Reading a tryptophan-rich patch: single replacements on a three-helix minibinder

Trp37 is the residue to notice first on this target. It sits in a loop, between Leu36 and Pro38, and offers a broad aromatic face to whatever docks there. Trp48 and Trp51 lie in a nearby loop, so the middle of the site is unusually rich in tryptophan. Around that center the character changes. Arg35, Arg39, Lys43, Lys53, Arg62 and Arg63 make the surroundings strongly basic, with Glu44, Asp49 and Glu54 as acidic exceptions. A binder here has to satisfy both greasy aromatic surfaces and a good deal of positive charge.

The target is a DUF488 domain-containing protein from Ferrimicrobium sp., and the sequence shown may be one domain of it.

Target sequence: MTESADELTIAANLSVQRVYAASSLRPGYRVLVDRLWPRGISKETSSWDCWEKELAPSTPLRRWYHHDPERFDTFREQYQRELLLPERQTALNDLAAHAGSQRALILLTATRDLARSAALVLAYTLAPLVSSEQDERG

The binder is a minibinder of 87 residues. Its first and third helices face the target, and the third does most of the touching.

Starting binder sequence: LEELLREIEQLFDDSVEQPSDVAGDDPDAQAILRRFLRPMRRLRRAAKGATDEAAAEAIAVAMEDVLADSMHELYELYKRGKREGRQ

Co-folded model of the target and the binder:
Amino acid sequence: MTESADELTIAANLSVQRVYAASSLRPGYRVLVDRLWPRGISKETSSWDCWEKELAPSTPLRRWYHHDPERFDTFREQYQRELLLPERQTALNDLAAHAGSQRALILLTATRDLARSAALVLAYTLAPLVSSEQDERG
Amino acid sequence: LEELLREIEQLFDDSVEQPSDVAGDDPDAQAILRRFLRPMRRLRRAAKGATDEAAAEAIAVAMEDVLADSMHELYELYKRGKREGRQ
């Protein structure tokens, strides 16, 4: 597994990538998971297939966290609780269905520190959901 | 406080610049821009009167939500037009 500052691999078919990175390492369904549109990207140059801003942390939670490493564990816990809402669970299952043996699900974020990003927390939440589905269209 | 107020000015600037990346000349897009710009201007004005970090933070939160909602409406309008144009 190759890891870079611009990508973290969570499972064979699930990864987190910075939206500004030039990446085409594998076929994938690319989803922007930030609440805010990334600065400097137009709709024509956006690389994502879908924008799921409703899966991002609430604005108060994201701003409270402000990528402070000492707050990451609390942030993760609170964000996971936000994801338990029924409409979030429906969106999580729909999103997970895009991952398969032939197509990775790639979560895109503008966040610089991927290891302490909301996208990483979301990816870990998705990981159990993306297991075992077989994509017969190979 | 001063750092947070500078952030609020950046949020306001973003609220003017970013929607043009998506909107185009579509009358529906222009209506969306107009509808979201007024609350954004009110929040910017309120920030100039803010005297503590809690007040400024609440304004920044509201501004981010308004910006996110406006961009989402514009992006969904763009996606809808793109799908119909492909038919």

Every structure and every verdict on binding below comes from computation; nothing here was measured in a laboratory. Each trial makes one replacement in the parent sequence, meaning the best design so far, and is compared with that parent. A replacement is carried forward only if it is predicted to improve on it.

Trial 1 is D69P. Asp69 of the binder lies in the third helix, where its negative side chain forms a salt bridge with the target's Lys53. Proline has no charge, and its ring leaves the backbone without the hydrogen that helices use for bonding. The likely effect of D69P is that predicted binding gets much weaker, so the parent sequence stays as it was. The model no longer settles on a trustworthy placement for the complex, so there are no new contacts to read. A likely reason is that proline disturbs the very helix that carries most of the interface.

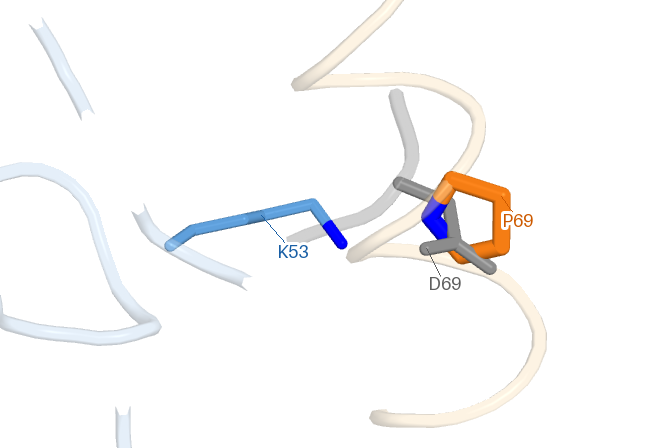
Close-up of D69P, with the variant laid onto the earlier design's pose: the old side chain is gray, the new one orange, and the target's Lys53 blue. Dashes in these pictures mark polar contacts in a single prediction; some don't hold up in repeat predictions, and the text doesn't count them.

Trial 2 is E57Y. Glu57 sits near the start of the same helix and makes a salt bridge with the target's Arg63. Tyrosine is larger and aromatic, but it is neutral. From what the model says, E57Y likely diminishes binding, and the parent sequence is kept. Tyr57 still rests against Arg63, so contact survives while the salt bridge does not. The loss of opposite charge probably matters more here than the extra surface.

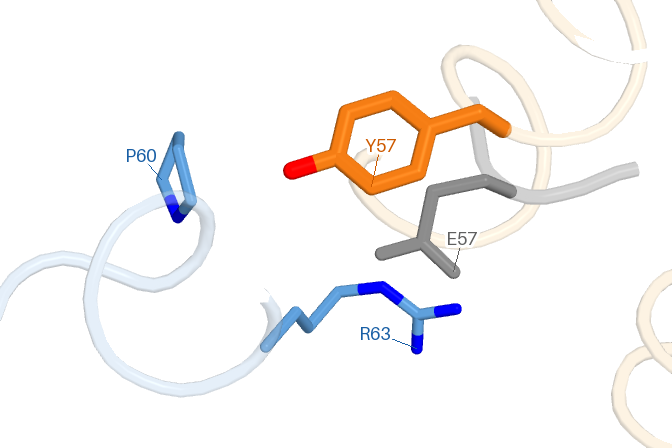
Close-up of E57Y with the target's Pro60 and Arg63.

Trial 3 is A68I. Ala68 is a small residue on the binding face of the third helix, lying against the target's Arg35. Isoleucine adds a bulky, branched, greasy side chain. Applied to the parent sequence, A68I strongly disfavors binding in the prediction, and it is not carried forward. The binder also docks differently, with Ile68 now against the target's Trp64 instead of Arg35. The added bulk may not fit where alanine sat, which would be consistent with the shift in pose.

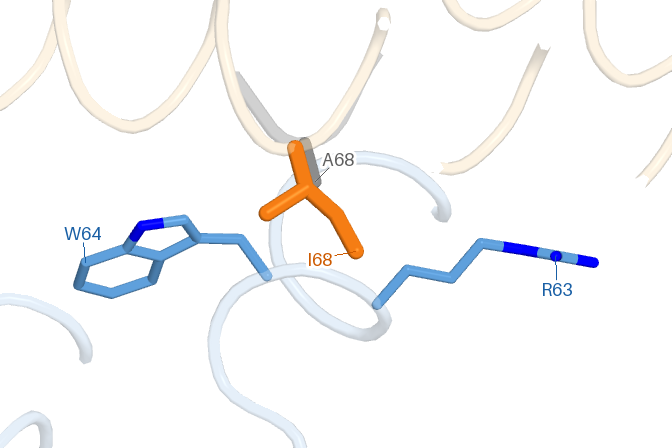
Close-up of A68I, with the old binder laid onto the new pose, showing the target's Arg63 and Trp64.

Trial 4 is H72K. His72, one turn further along the third helix, lies against the target's Trp51 and Lys53. Lysine is longer and more flexible, and it brings a full positive charge close to a lysine of the target. After H72K, the binder is predicted to bind tighter, so Lys72 joins the parent sequence. Lys72 keeps both neighbors, and its side chain gains a hydrogen bond to the backbone of Trp51. Elsewhere, the side chain of the binder's Lys79 now bonds to the backbone of Asp49, while Leu67 loses its contact with Leu36 and Asp69 comes near the like-charged Glu54. The new hydrogen bonds plausibly outweigh those costs.

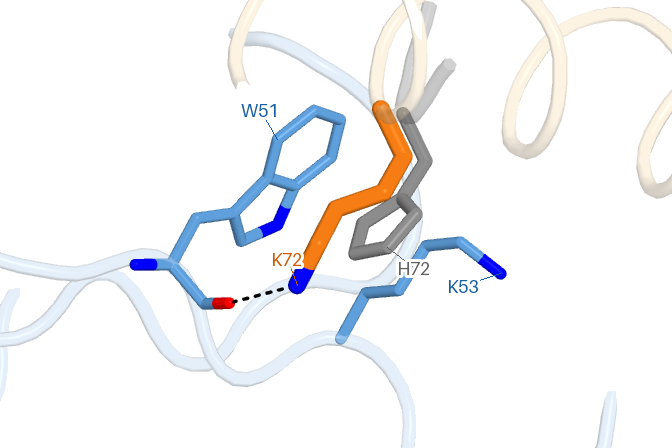
Close-up of H72K with the target's Trp51 and Lys53.

Trial 5 is E64N. Glu64 of the binder faces the basic edge of the site, forming salt bridges with the target's Arg62 and Arg63 and also touching Thr59. Asparagine is shorter and polar, but uncharged. The predicted effect of E64N is strongly unfavorable for binding, and the parent sequence is unchanged. The model gives no dependable placement of this variant against the target. Losing a negative charge that serves two arginines is the likely cause.

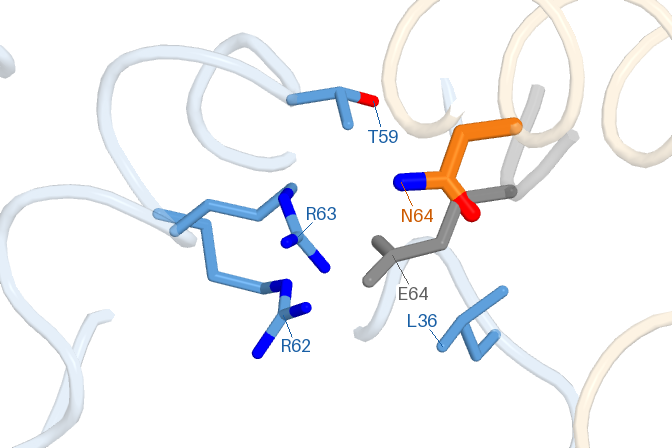
Close-up of E64N, with the variant laid onto the earlier design's pose, showing the target's Leu36, Thr59, Arg62 and Arg63.

Trial 6 is D69Y, a return to the position of the first trial. In the current parent, Asp69 still forms its salt bridge with the target's Lys53, though it also sits near the negative Glu54. Tyrosine removes the charge, and with it any repulsion from Glu54, and adds an aromatic ring. With D69Y on the binder, predicted binding is down against the parent sequence, and the aspartate stays. Tyr69 makes only marginal contact with Lys53, and the neighboring Ala68 loses its own contact with that lysine. The lost salt bridge probably costs more than relief from Glu54 returns.

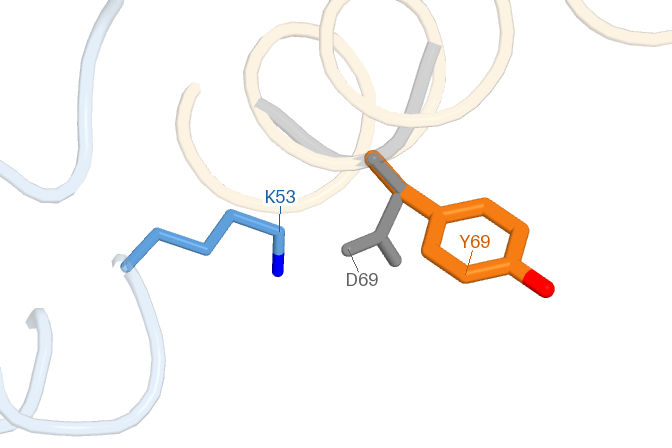
Close-up of D69Y with the target's Lys53.

Trial 7 is Y75L. Tyr75 of the binder reaches into the aromatic heart of the site, touching the target's Trp37, Trp48 and Trp51. Leucine is also hydrophobic, but it is smaller and has no ring. The likely effect of Y75L is that predicted binding gets much weaker, so the tyrosine is retained. Leu75 still meets Trp37 and Trp51 but no longer reaches Trp48. An aromatic ring seems better suited than a compact aliphatic chain to a surface so rich in tryptophan.

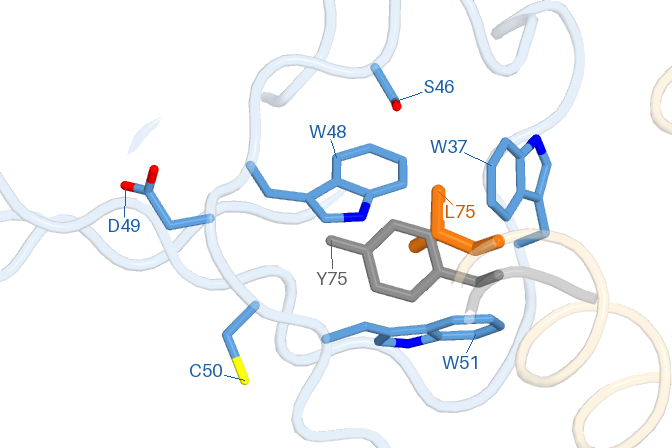
Close-up of Y75L with the target's Trp37, Ser46, Trp48, Asp49, Cys50 and Trp51.

Trial 8 is M71V. Met71, one turn before Tyr75, lies against the target's Trp37 and Trp51. Valine keeps the greasy character but is shorter and stiffer. From what the model says, M71V likely diminishes binding by a wide margin, and methionine remains in the parent sequence. Val71 touches the same two tryptophans, so the local contacts alone don't account for the drop. The damage shows up nearby: Val61 loses Pro60, Asp65 loses its hydrogen bond to Thr59, and Ala68 loses Arg35. The shorter side chain may fill the space less well, leaving the helix less firmly seated.

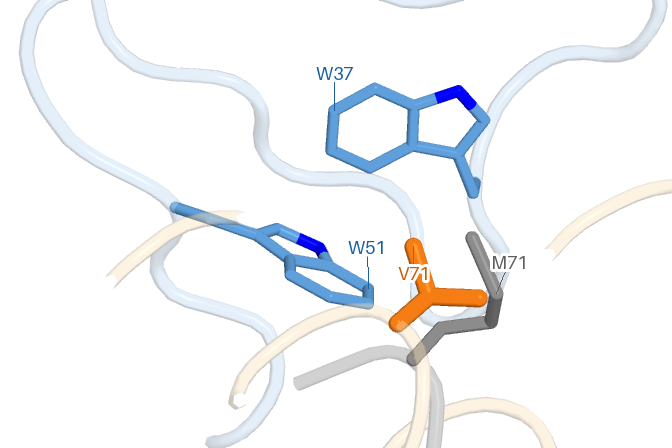
Close-up of M71V with the target's Trp37 and Trp51.

Trial 9 is E7W, on the binder's first helix. Glu7 forms a salt bridge with the target's Arg63, the same arginine that Glu57 and Glu64 address from the third helix. Tryptophan offers a large aromatic surface in place of the charge. Applied to the parent sequence, E7W strongly disfavors binding in the prediction, and Glu7 is kept. No reliable placement of the complex emerges. Giving up a negative charge beside an arginine is one likely reason, and the much greater bulk may add to it.

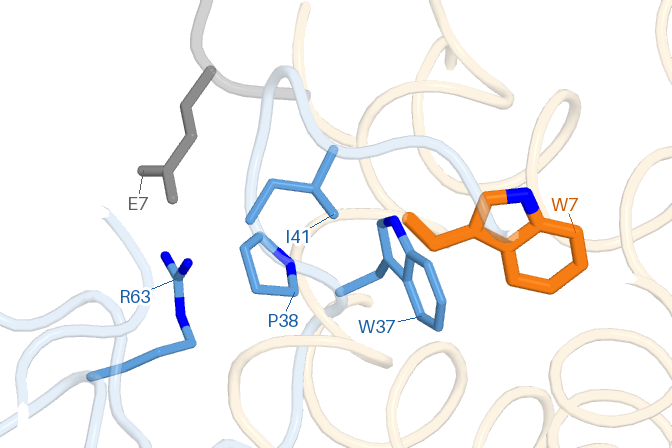
Close-up of E7W, with the variant laid onto the earlier design's pose, showing the target's Trp37, Pro38, Ile41 and Arg63.

Trial 10 is D14E. Asp14, also on the first helix, makes a salt bridge with the target's Arg39. Glutamate carries the same charge on a slightly longer side chain. After D14E, the binder is predicted to bind about as before, and with no expected gain the aspartate stays. Glu14 forms the same salt bridge with Arg39. Preserving the charge is probably what matters, with the extra length making little difference.

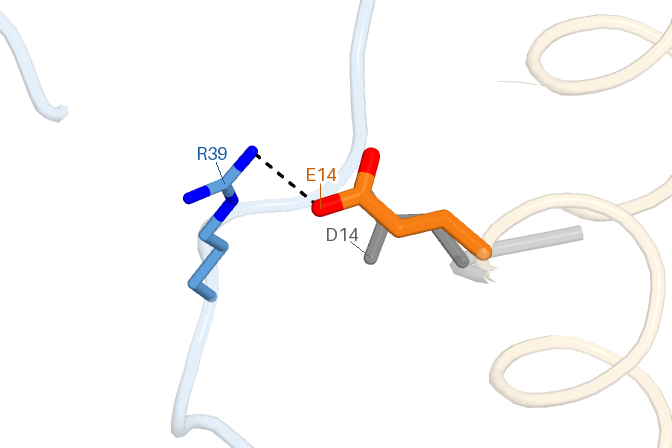
Close-up of D14E with the target's Arg39.

Trial 11 is A60P. Ala60 lies in the third helix and makes only slight contact with the target's Arg63, so little direct interaction is at stake. Proline is modest in size, but it is a poor guest inside a helix. The predicted effect of A60P is strongly unfavorable for binding, and the parent sequence is untouched. Once again the model cannot place the binder with confidence. Since Ala60 contributes so little contact, a disturbed helix is the more likely explanation.

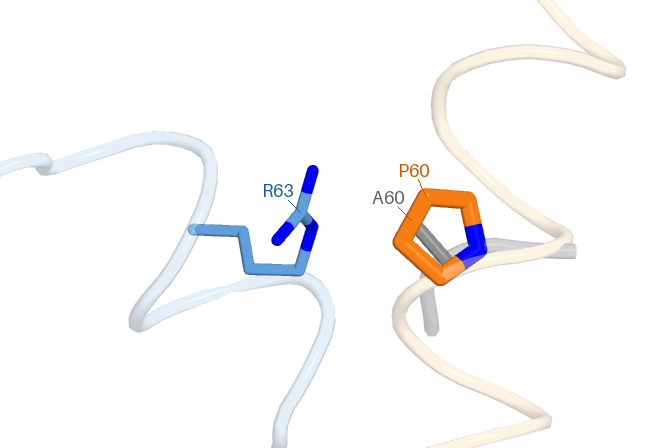
Close-up of A60P, with the variant laid onto the earlier design's pose, showing the target's Arg63.

Trial 12 is E57M, a second look at the glutamate that forms a salt bridge with the target's Arg63. Methionine is flexible and similar in length, but it is hydrophobic. With E57M on the binder, predicted binding is down against the parent sequence, and Glu57 is kept. Met57 still lies against Arg63 without the salt bridge, and the nearby Glu64 trades its packing against Arg63 for contact with Leu36. As with tyrosine at this position, touching the arginine does not seem to replace pairing with its charge.

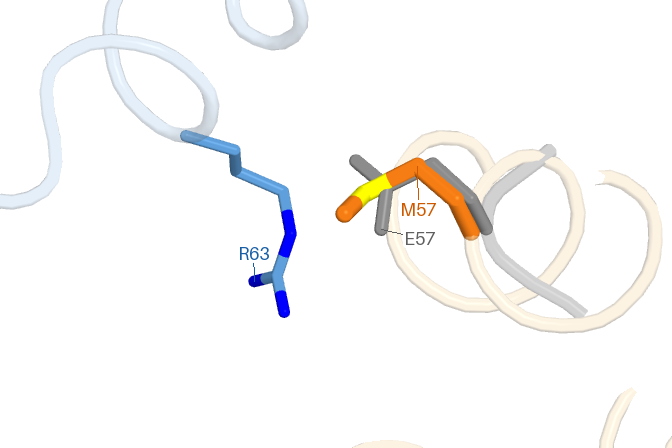
Close-up of E57M with the target's Arg63.

Trial 13 is D65Q. Asp65 forms a hydrogen bond with the target's Thr59. Glutamine can also form hydrogen bonds, but it is longer and has no charge. The likely effect of D65Q is that predicted binding gets much weaker, and the aspartate remains. The model offers no confident placement, so the fate of the bond to Thr59 can't be read. The change in length or charge may be to blame, but the contacts don't explain why the drop is so large.

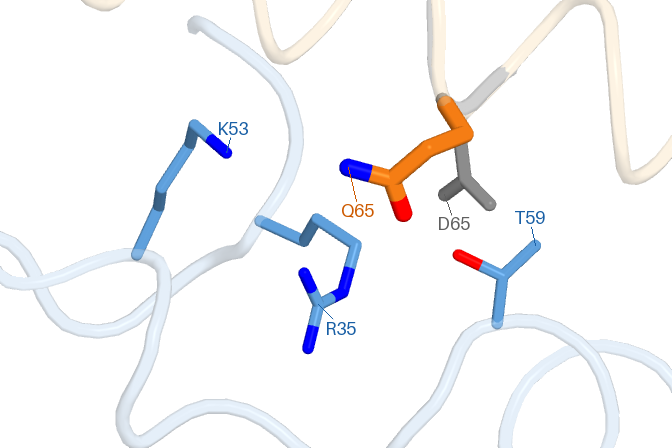
Close-up of D65Q, with the variant laid onto the earlier design's pose, showing the target's Arg35, Lys53 and Thr59.

Trial 14 is V22Y, at the far end of the first helix. In the parent sequence, Val22 rests against the target's Lys43, and its backbone forms a hydrogen bond with the same residue. Tyrosine is much larger and brings an aromatic ring with a polar tip. From what the model says, V22Y likely enhances binding, so Tyr22 joins Lys72 in the parent sequence. Tyr22 keeps both interactions with Lys43 and adds contact with Trp37, while Leu67 touches Leu36 again. The larger aromatic side chain probably helps by covering more of the tryptophan.

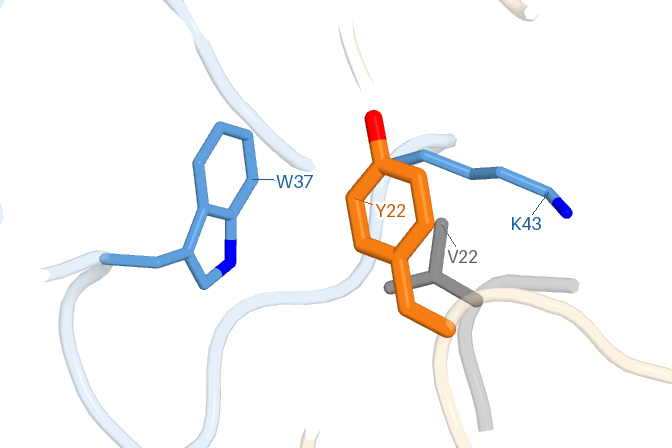
Close-up of V22Y with the target's Trp37 and Lys43.

Trial 15 is V61I. Val61, on the third helix, lies against the target's Thr59 and Pro60. Isoleucine has the same branched, greasy character with one more carbon. Applied to the parent sequence, V61I is predicted to be binding-neutral, and valine stays. Ile61 touches the same two residues. The extra carbon appears to find nothing new to do.

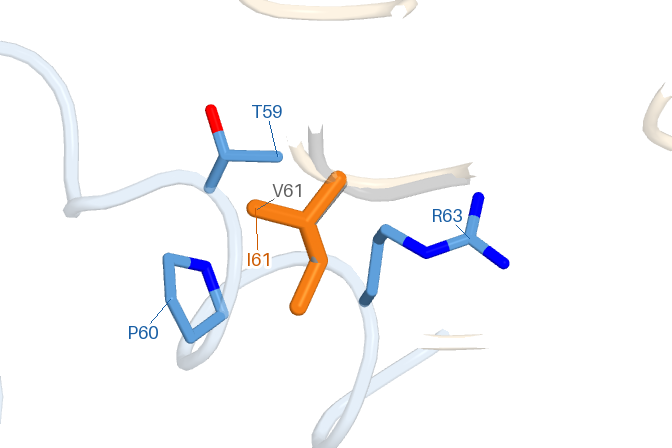
Close-up of V61I with the target's Thr59, Pro60 and Arg63.

Trial 16 is Y78F. Tyr78, near the end of the third helix, lies against the target's Lys43. Phenylalanine keeps the ring and drops the hydroxyl group. After Y78F, the binder is predicted to bind much as before, and the tyrosine is kept. Phe78 rests on Lys43 in the same way, which suggests that the hydroxyl contributes little here.

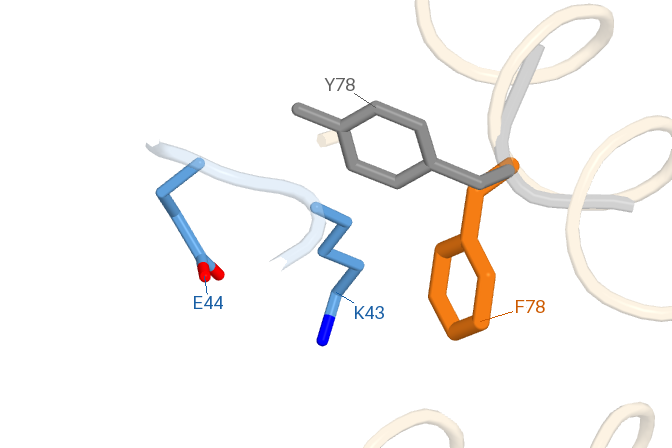
Close-up of Y78F with the target's Lys43 and Glu44.

The best design overall is therefore the starting sequence with two replacements, H72K and V22Y. It is predicted to bind far better than the starting design, and its modelled interface is a confident one.

Final binder sequence: LEELLREIEQLFDDSVEQPSDYAGDDPDAQAILRRFLRPMRRLRRAAKGATDEAAAEAIAVAMEDVLADSMKELYELYKRGKREGRQ

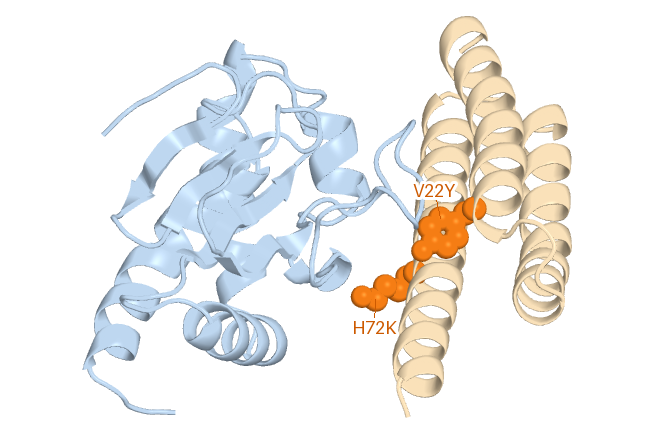
The whole final complex, with the target in pale blue, the binder in pale orange, and the side chains that differ from the start as orange spheres.

What does this target want from a binder? The predictions favor a third helix that stays intact and presents two kinds of chemistry. Toward the tryptophans, it needs substantial hydrophobic side chains: Tyr75, where leucine is predicted to do much worse, and Met71, where valine does. From the first helix, Tyr22 adds aromatic cover over Trp37 and is predicted to do better than valine.

Toward the basic rim, the predictions favor acids. Glu7, Glu57 and Glu64 gather around Arg63, with Glu64 also reaching Arg62, while Asp69 pairs with Lys53 and Asp14 with Arg39. Every uncharged replacement tried at Glu7, Glu57, Glu64 and Asp69 is predicted to weaken binding, although some also changed size or shape. At position 14, either acid appears to serve. Asp65 is also best left alone, though the reason is less clear.

Not every position near positive charge wants an acid. At position 72, lysine is predicted to beat histidine even beside Lys53, and its hydrogen bond to the backbone of Trp51 is a plausible reason. Position 68 appears to want something small, since isoleucine there comes with a different pose. Positions 61 and 78 look more tolerant: valine or isoleucine seems to suit the first, and tyrosine or phenylalanine the second.

The main things the predictions warn against are proline within the third helix, bulk at position 68, and trading an acid that faces an arginine or lysine for a neutral side chain, even one that keeps touching the same residue.